Target, an MmpS family membrane protein from Cytophagia (possibly a single domain): MKALAITLITVLTFFTACSSDDDNQVQSKSRTLRYELTGNFSGSNSIAAYTTASGGTVTEQITSLPWNKEITFDSSVAGANLVVSGAGGSLGQQVTMVIKRGGNTLGTPITATVDMSGTFTISSPVIIF

Starting binder, a nanobody: QVQLVESGGGSVQAGGSLRLSCAASGYTPNIVAIAWFRQAPGKGDERVAVIHRRFGLTNYADSVKGRFTISQDNAKNTVYLQMNSLKPEDTALYYCASKVRVAYNDYETNWGQGTQVTVSS

Predicted complex (target, then binder):
């Protein structure tokens, strides 16, 4: 009776420790990304290329900064990224990308600087879900 | 590395046309943009036109808008500058530059040596 009771308590404790705390405690597992682009780029022609909620790729013209995009990804999507390019700016202008996952900043801000060509290109890492 | 060779320069009368070529070789898939610059006698460098290769974004200096057209032929790894309605003030050394991705979000510029354009009155 005592040995069986100890075994039952151990099994229940094991189920409790394995089922609830492990599933909820680590890092955000959100499938929502928010991209936030800021800066002083003065060109009128910028294009964002990004992964859609369903896993395709689309392009979108950016006419001004700041530019923000929030996407919640379907469960079938394994990863996502964003690339933004622009032309017609001035040397030394900057564009900054902040990425949020589930409302929390992911990594550090990424900065691109416009060079003599008047262009910038800024890429997110590939974000794995 | 990327190497750039310009061609198509020469002498032409005002009102004429020339087509410059910027041929790229080496690690050409890493080129993200190609720009044309010019250096006129007694002036600093001027960015004349740029094309972002992946998205086809273009931009032109105000002094050449409507007269010059930048284009690309990806099969030949070549960017062109079509120069119409040329004026004496377009006389310059024309050179191209490539913006090359060398690492994640990191770019370098490779320069050509240039081709002379002379426009006489």
């Amino acid at each position: 009776m005592k040995a069986l009771a100890i075994t039952l308590i151990t099994v229940l404790t094991f189920f409790t420790a394995c089922s609830s705390d492990d599933d909820n405690q680590v890092q955000s597992k959100s499938r929502t990304l928010r991209y936030e682009l800021t800066g002083n780029f003065s060109g009128s022609n910028s294009i964002a290329a990004y992964t859609t909620a369903s896993g395709g790729t689309v392009t979108e013209q950016i006419t001004s900064l700041p530019w923000n995009k929030e996407i919640t990804f379907d469960s079938s999507v394994a990863g996502a990224n964003l690339v933004v390019s622009g032309a017609g700016g001035s040397l030394g202008q900057q564009v900054t990308m902040v990425i949020k996952r589930g409302g929390n900043t992911l990594g550090t801000p990424i900065t691109a600087t416009v060079d003599m060509s008047g262009t910038f290109t800024i890429s997110s890492p590939v974000i794995i879900f | 590395q990327v190497q750039l060779v310009e061609s198509g320069g020469g002498s032409v009368q005002a009102g004429g046309s020339l087509r410059l070529s910027c041929a790229a070789s080496g690690y050409t898939p890493n080129i993200v943009a190609i720009a044309w610059f010019r250096q006129a006698p007694g002036k600093g460098d001027e960015r004349v036109a740029v094309i972002h290769r992946r998205f086809g974004l273009t931009n032109y200096a105000d002094s050449v808008k409507g007269r010059f057209t930048i284009s690309q032929d990806n099969a030949k790894n070549t960017v062109y500058l079509q120069m119409n309605s040329l004026k004496p003030e377009d006389t310059a050394l024309y050179y191209c530059a490539s913006k090359v991705r060398v690492a994640y979000n990191d770019y370098e510029t490779n320069w050509g040596q240039g081709t002379q354009v002379t426009v006489s009155s």

The site consists of target strands and adjoining loops. The binder's CDR2 lies against target I47, A49 and S85, CDR3 follows the stretch from target D115 to P125, and framework residues meet the loop carrying target M116. Numbering is sequential along each chain, not by an antibody scheme, and all mutations are in the binder. All structures and binding effects are computed, not measured. Each variant is built on and compared with the reference, the best design so far.

Against the starting reference, the L57F+T58I variant loses heavily on predicted affinity. Binder L57 rests on target N45, I47, S85 and G86, while its CDR2 neighbor T58 only grazes N45. The variant cannot be placed reliably. Phenylalanine may crowd this surface, but the two effects are not separated.

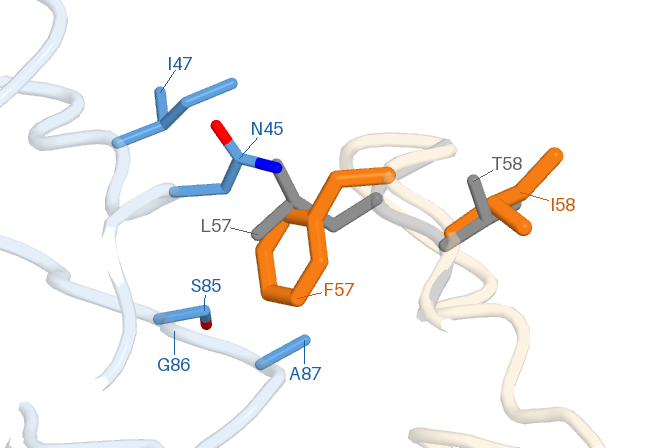
L57F+T58I is overlaid on the reference pose near target N45, I47 and S85, with old side chains gray, new ones orange and target residues blue. Throughout, dashed lines are the polar contacts of just the one model drawn; a bond that most other predictions lack is treated as absent in the text.

For H52T+K99H, modelled binding worsens. In CDR2, threonine touches target T119 in place of histidine's contact with S85 and hydrogen bond to T121. In CDR3, H99 hydrogen-bonds to target D115 but lacks lysine's salt bridge there and its hydrogen bonds to T119. The shorter, mostly neutral histidine plausibly suits this acidic spot less well.

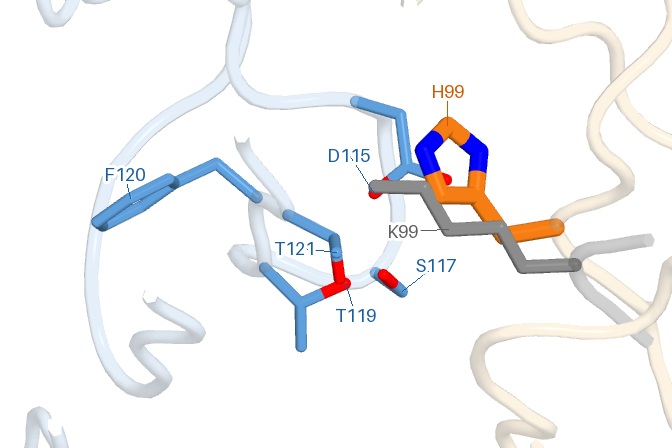
K99H is shown with target D115, S117 and T119.

F55L+Y107L, compared with the reference, produces far looser predicted binding. It removes a CDR2 ring lying on target I47, A49 and S85 and a CDR3 ring lying on target T121. No dependable complex emerges, perhaps because leucines cover less surface.

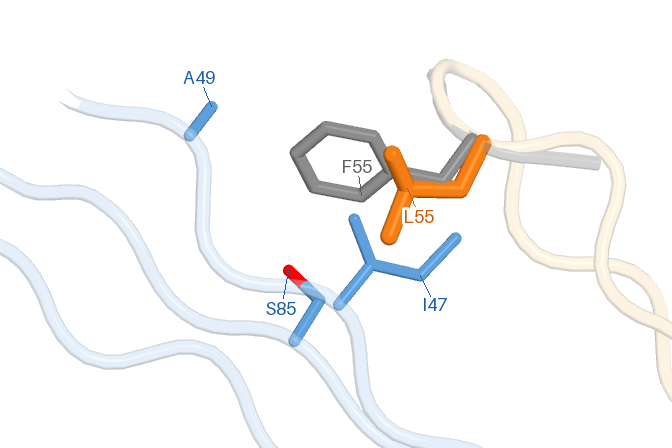
F55L is overlaid on the reference pose beside target I47, A49 and S85.

The N59G+N105S variant loses by a wide margin on computed affinity. Binder N59 in CDR2 contacts target G88, and N105 in CDR3 sits against target S123 and hydrogen-bonds to its backbone. Smaller residues may fall short of these partners, although the variant's position is too uncertain to tell.

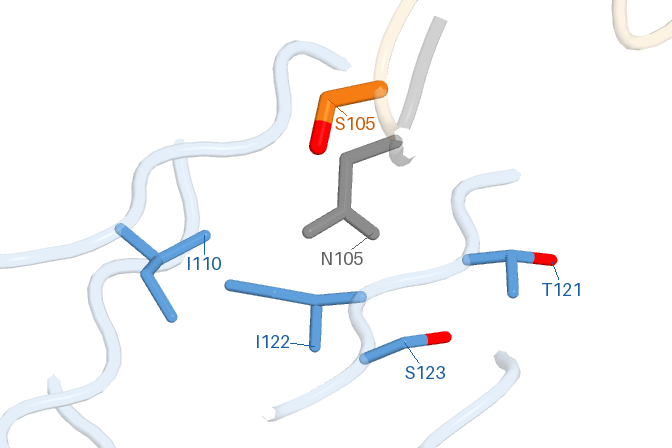
N105S is shown with target I110 and S123.

With H52N alone, predicted binding improves. Asparagine hydrogen-bonds to target S85, which histidine merely leans on. The bond from position 52 to target T121 disappears, but binder Y107 gains one to the T121 backbone. The compact amide appears to fit these hydroxyl-bearing strands better than the ring, and this variant becomes the reference.

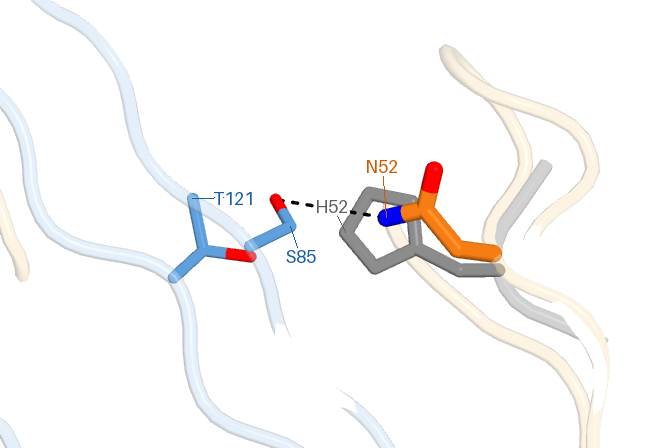
H52N is shown with target S85 and T121.

V102T+Y104L in CDR3 produces tighter modelled binding, and both mutations are carried forward. Position 102 has no lasting target contact either way. L104 gives up tyrosine's hydrogen bond to the target S123 backbone and lies against S123 and P125. Binder R54 and N105 gain contacts with target V83 and I110, respectively, while binder R47 loses its bond to target G89. Better nonpolar packing may outweigh the lost bonds, though neither mutation is tested alone.

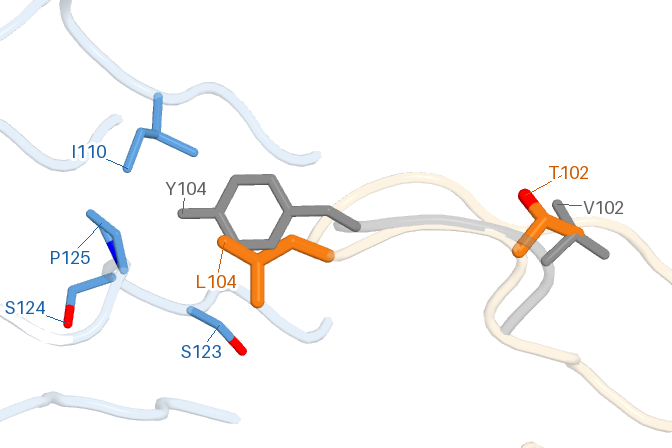
V102T+Y104L is shown with target I110, S123 and P125.

Against this reference, the F55N variant loses heavily on predicted affinity. Binder F55 covers target I47, A49 and S85, and with asparagine there the binder finds no convincing placement. This single change suggests that a small polar amide cannot replace a ring on a largely hydrophobic patch.

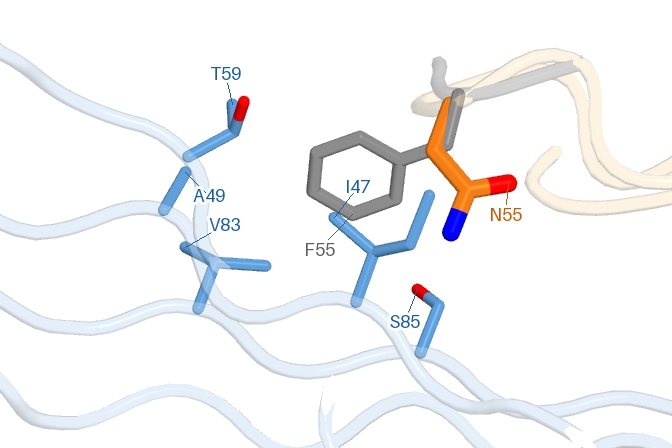
F55N is overlaid on the reference pose near target I47, A49 and S85.

For N52R+N59D, computed binding worsens sharply. A long cation replaces the amide bonded to target S85, and an anion replaces the one against target A87 and G88. Crowding or burial of unpaired charge could be responsible, but there is no trustworthy structure to show which.

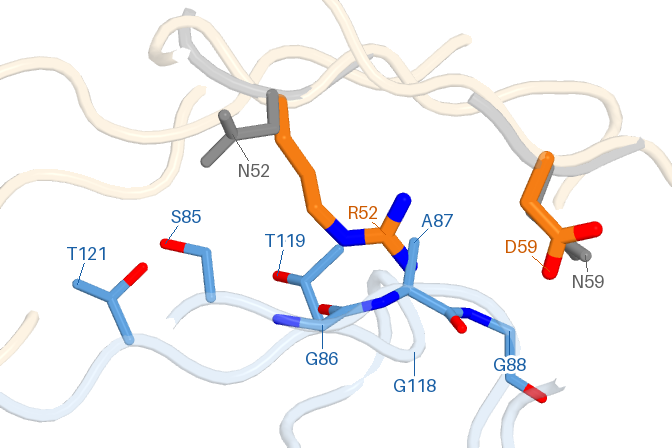
N52R+N59D is overlaid on the reference pose near target S85, A87 and G88.

A33M+L57S produces much looser predicted binding. Binder A33 in CDR1 just brushes target T119, and L57 covers target I47, S85 and G86. Methionine may be too large and serine too small and polar, but the variant's own contacts remain unresolved.

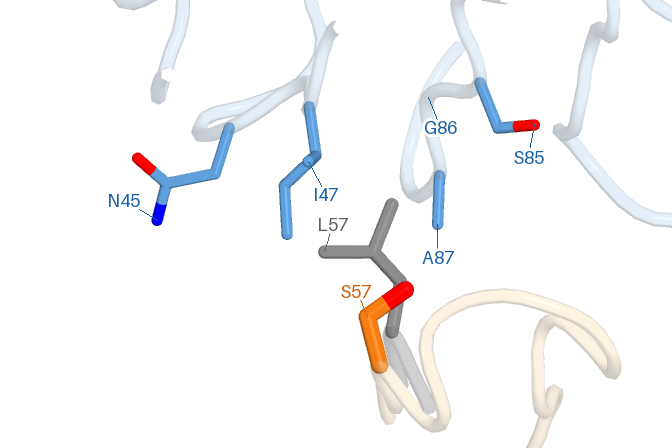
L57S is overlaid on the reference pose beside target I47, S85 and G86.

The N52I+Y107F variant wins on modelled affinity and becomes the reference. I52 trades the hydrogen bond to target S85 for packing across S85, G86 and T119. F107 stays on target T121 without tyrosine's bond to its backbone, and binder R47 regains its bond to target G89. Close nonpolar contact seems able to replace hydrogen bonding even on polar residues, though the credit belongs to the pair.

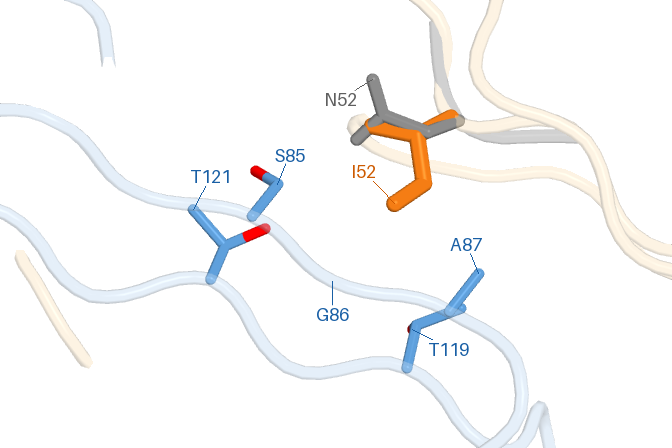
N52I is shown with target S85, G86 and T119.

With F55M+L57W, predicted binding worsens greatly. M55 keeps target I47 and T59 but loses A49 and S85, and W57 touches target N45 and I47 where leucine touches N45, G86 and A87. Binder I52, R54 and L104 also lose contact with target T119, V83 and P125, respectively. Both replacements are hydrophobic, so the likelier problem is a change of shape that unsettles the wider interface.

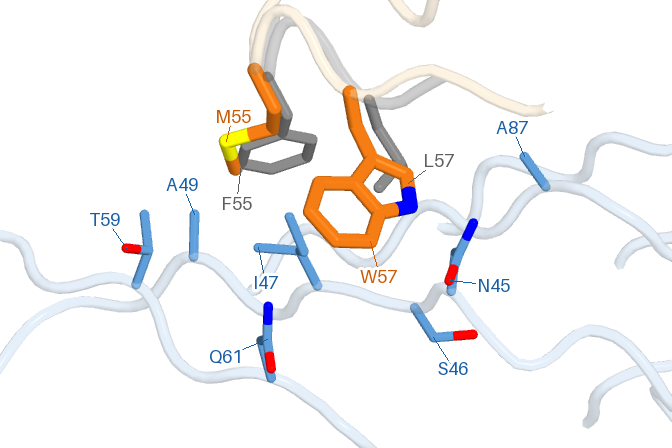
F55M+L57W is shown with target N45, I47, A49 and T59.

K99N+T109K in CDR3 produces roughly equivalent computed binding and is not kept. N99 hydrogen-bonds to target D115 but loses the salt bridge and the bonds to target T119. Position 109, previously just within reach of D115, now forms a salt bridge with it and a hydrogen bond to target S117. The relocated positive charge probably compensates for the one removed.

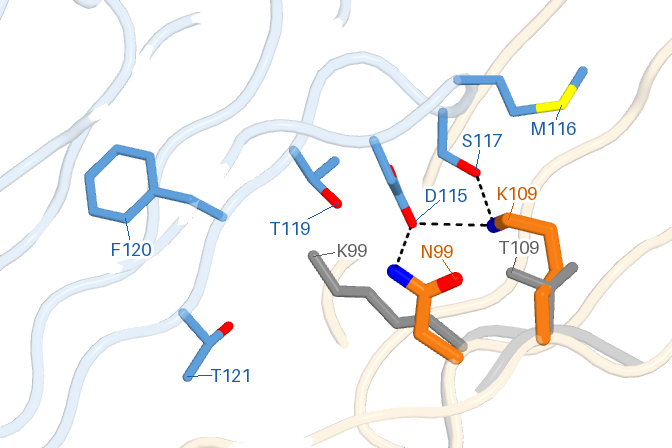
K99N+T109K is shown with target D115, S117 and T119.

The T102V+D106G variant about ties on predicted affinity, leaving the reference unchanged. Neither CDR3 position holds a steady contact with the target before or after. Since valine returns at 102 without evident cost, Y104L is the likelier source of the earlier gain.

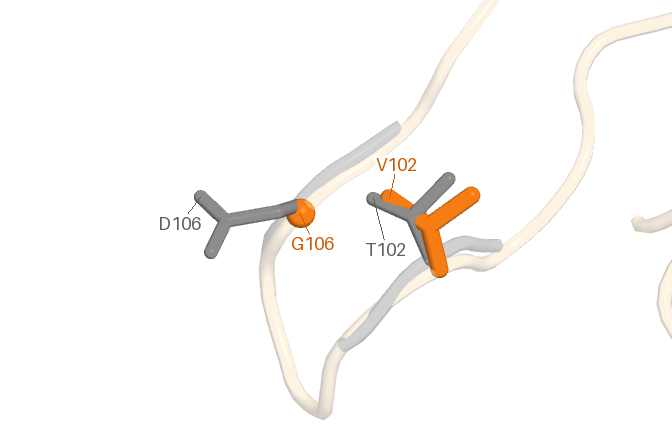
T102V+D106G is shown, with no target residue near enough to draw.

For F107L, modelled binding worsens. The phenylalanine ring rests on target T121, whereas leucine makes no persistent contact. Binder V32 picks up T121, but binder R47 loses its bond to the target M116 backbone. The ring's reach and flat face appear to matter here.

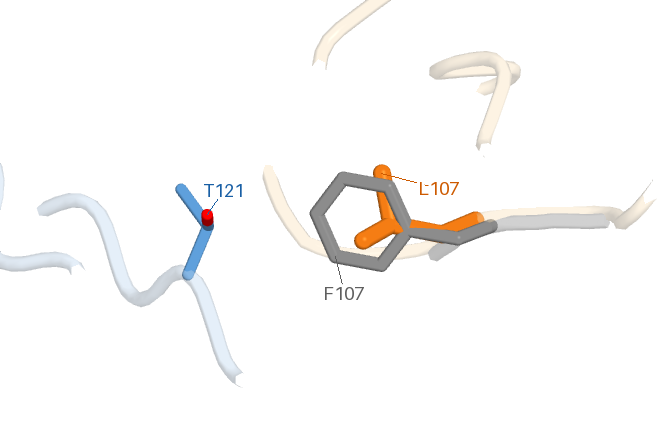
F107L is shown with target T121.

L57I+N105D produces looser predicted binding than the reference. Contacts at position 57 shift from target N45, G86 and A87 to I47 and S85. D105 loses target S123 and only skims I110, and binder L104 leaves target P125. Aspartate lacks the amide donor that may support the S123 backbone bond, although isoleucine's different branching could also contribute.

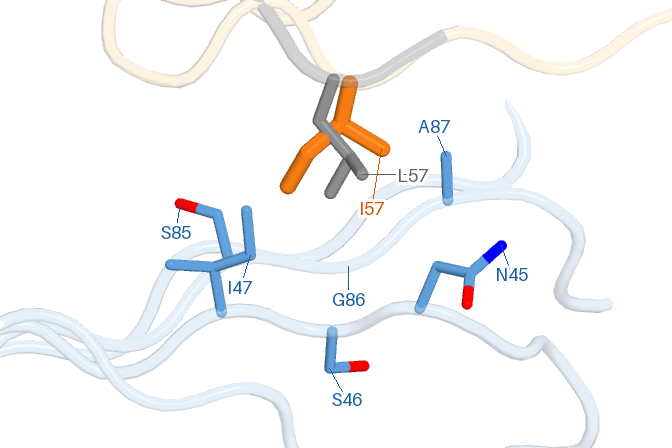
L57I is shown with target N45, I47, S85, G86 and A87.

The best design overall carries H52I+V102T+Y104L+Y107F. It is predicted to bind far better than the start, with a confidently modelled interface.

Final binder: QVQLVESGGGSVQAGGSLRLSCAASGYTPNIVAIAWFRQAPGKGDERVAVIIRRFGLTNYADSVKGRFTISQDNAKNTVYLQMNSLKPEDTALYYCASKVRTALNDFETNWGQGTQVTVSS

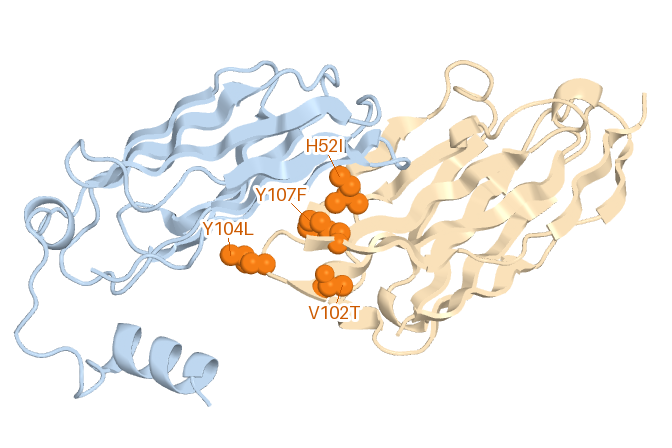
The final complex is shown with the target pale blue, the binder pale orange and side chains that differ from the start as orange spheres.

For this target, the predictions favor a closely fitted hydrophobic CDR2: an aromatic ring at binder position 55 over target I47 and A49, isoleucine at 52 across target S85, G86 and T119, and leucine at 57. Every replacement of L57 fares worse, though always alongside another mutation. In CDR3 they favor a ring at 107 against target T121, leucine at 104 beside target P125, and a lysine within reach of target D115, from either 99 or 109. Neutral amides at 59 and 105 appear preferable, on evidence from paired mutations only. Binder F37, R47 and W111 hold the target M116 loop but are never varied, while 102 and 106 seem tolerant. The predictions argue against removing the rings at 55 and 107 and, less directly, against reshaping 57 or placing charge at 52, 59 or 105.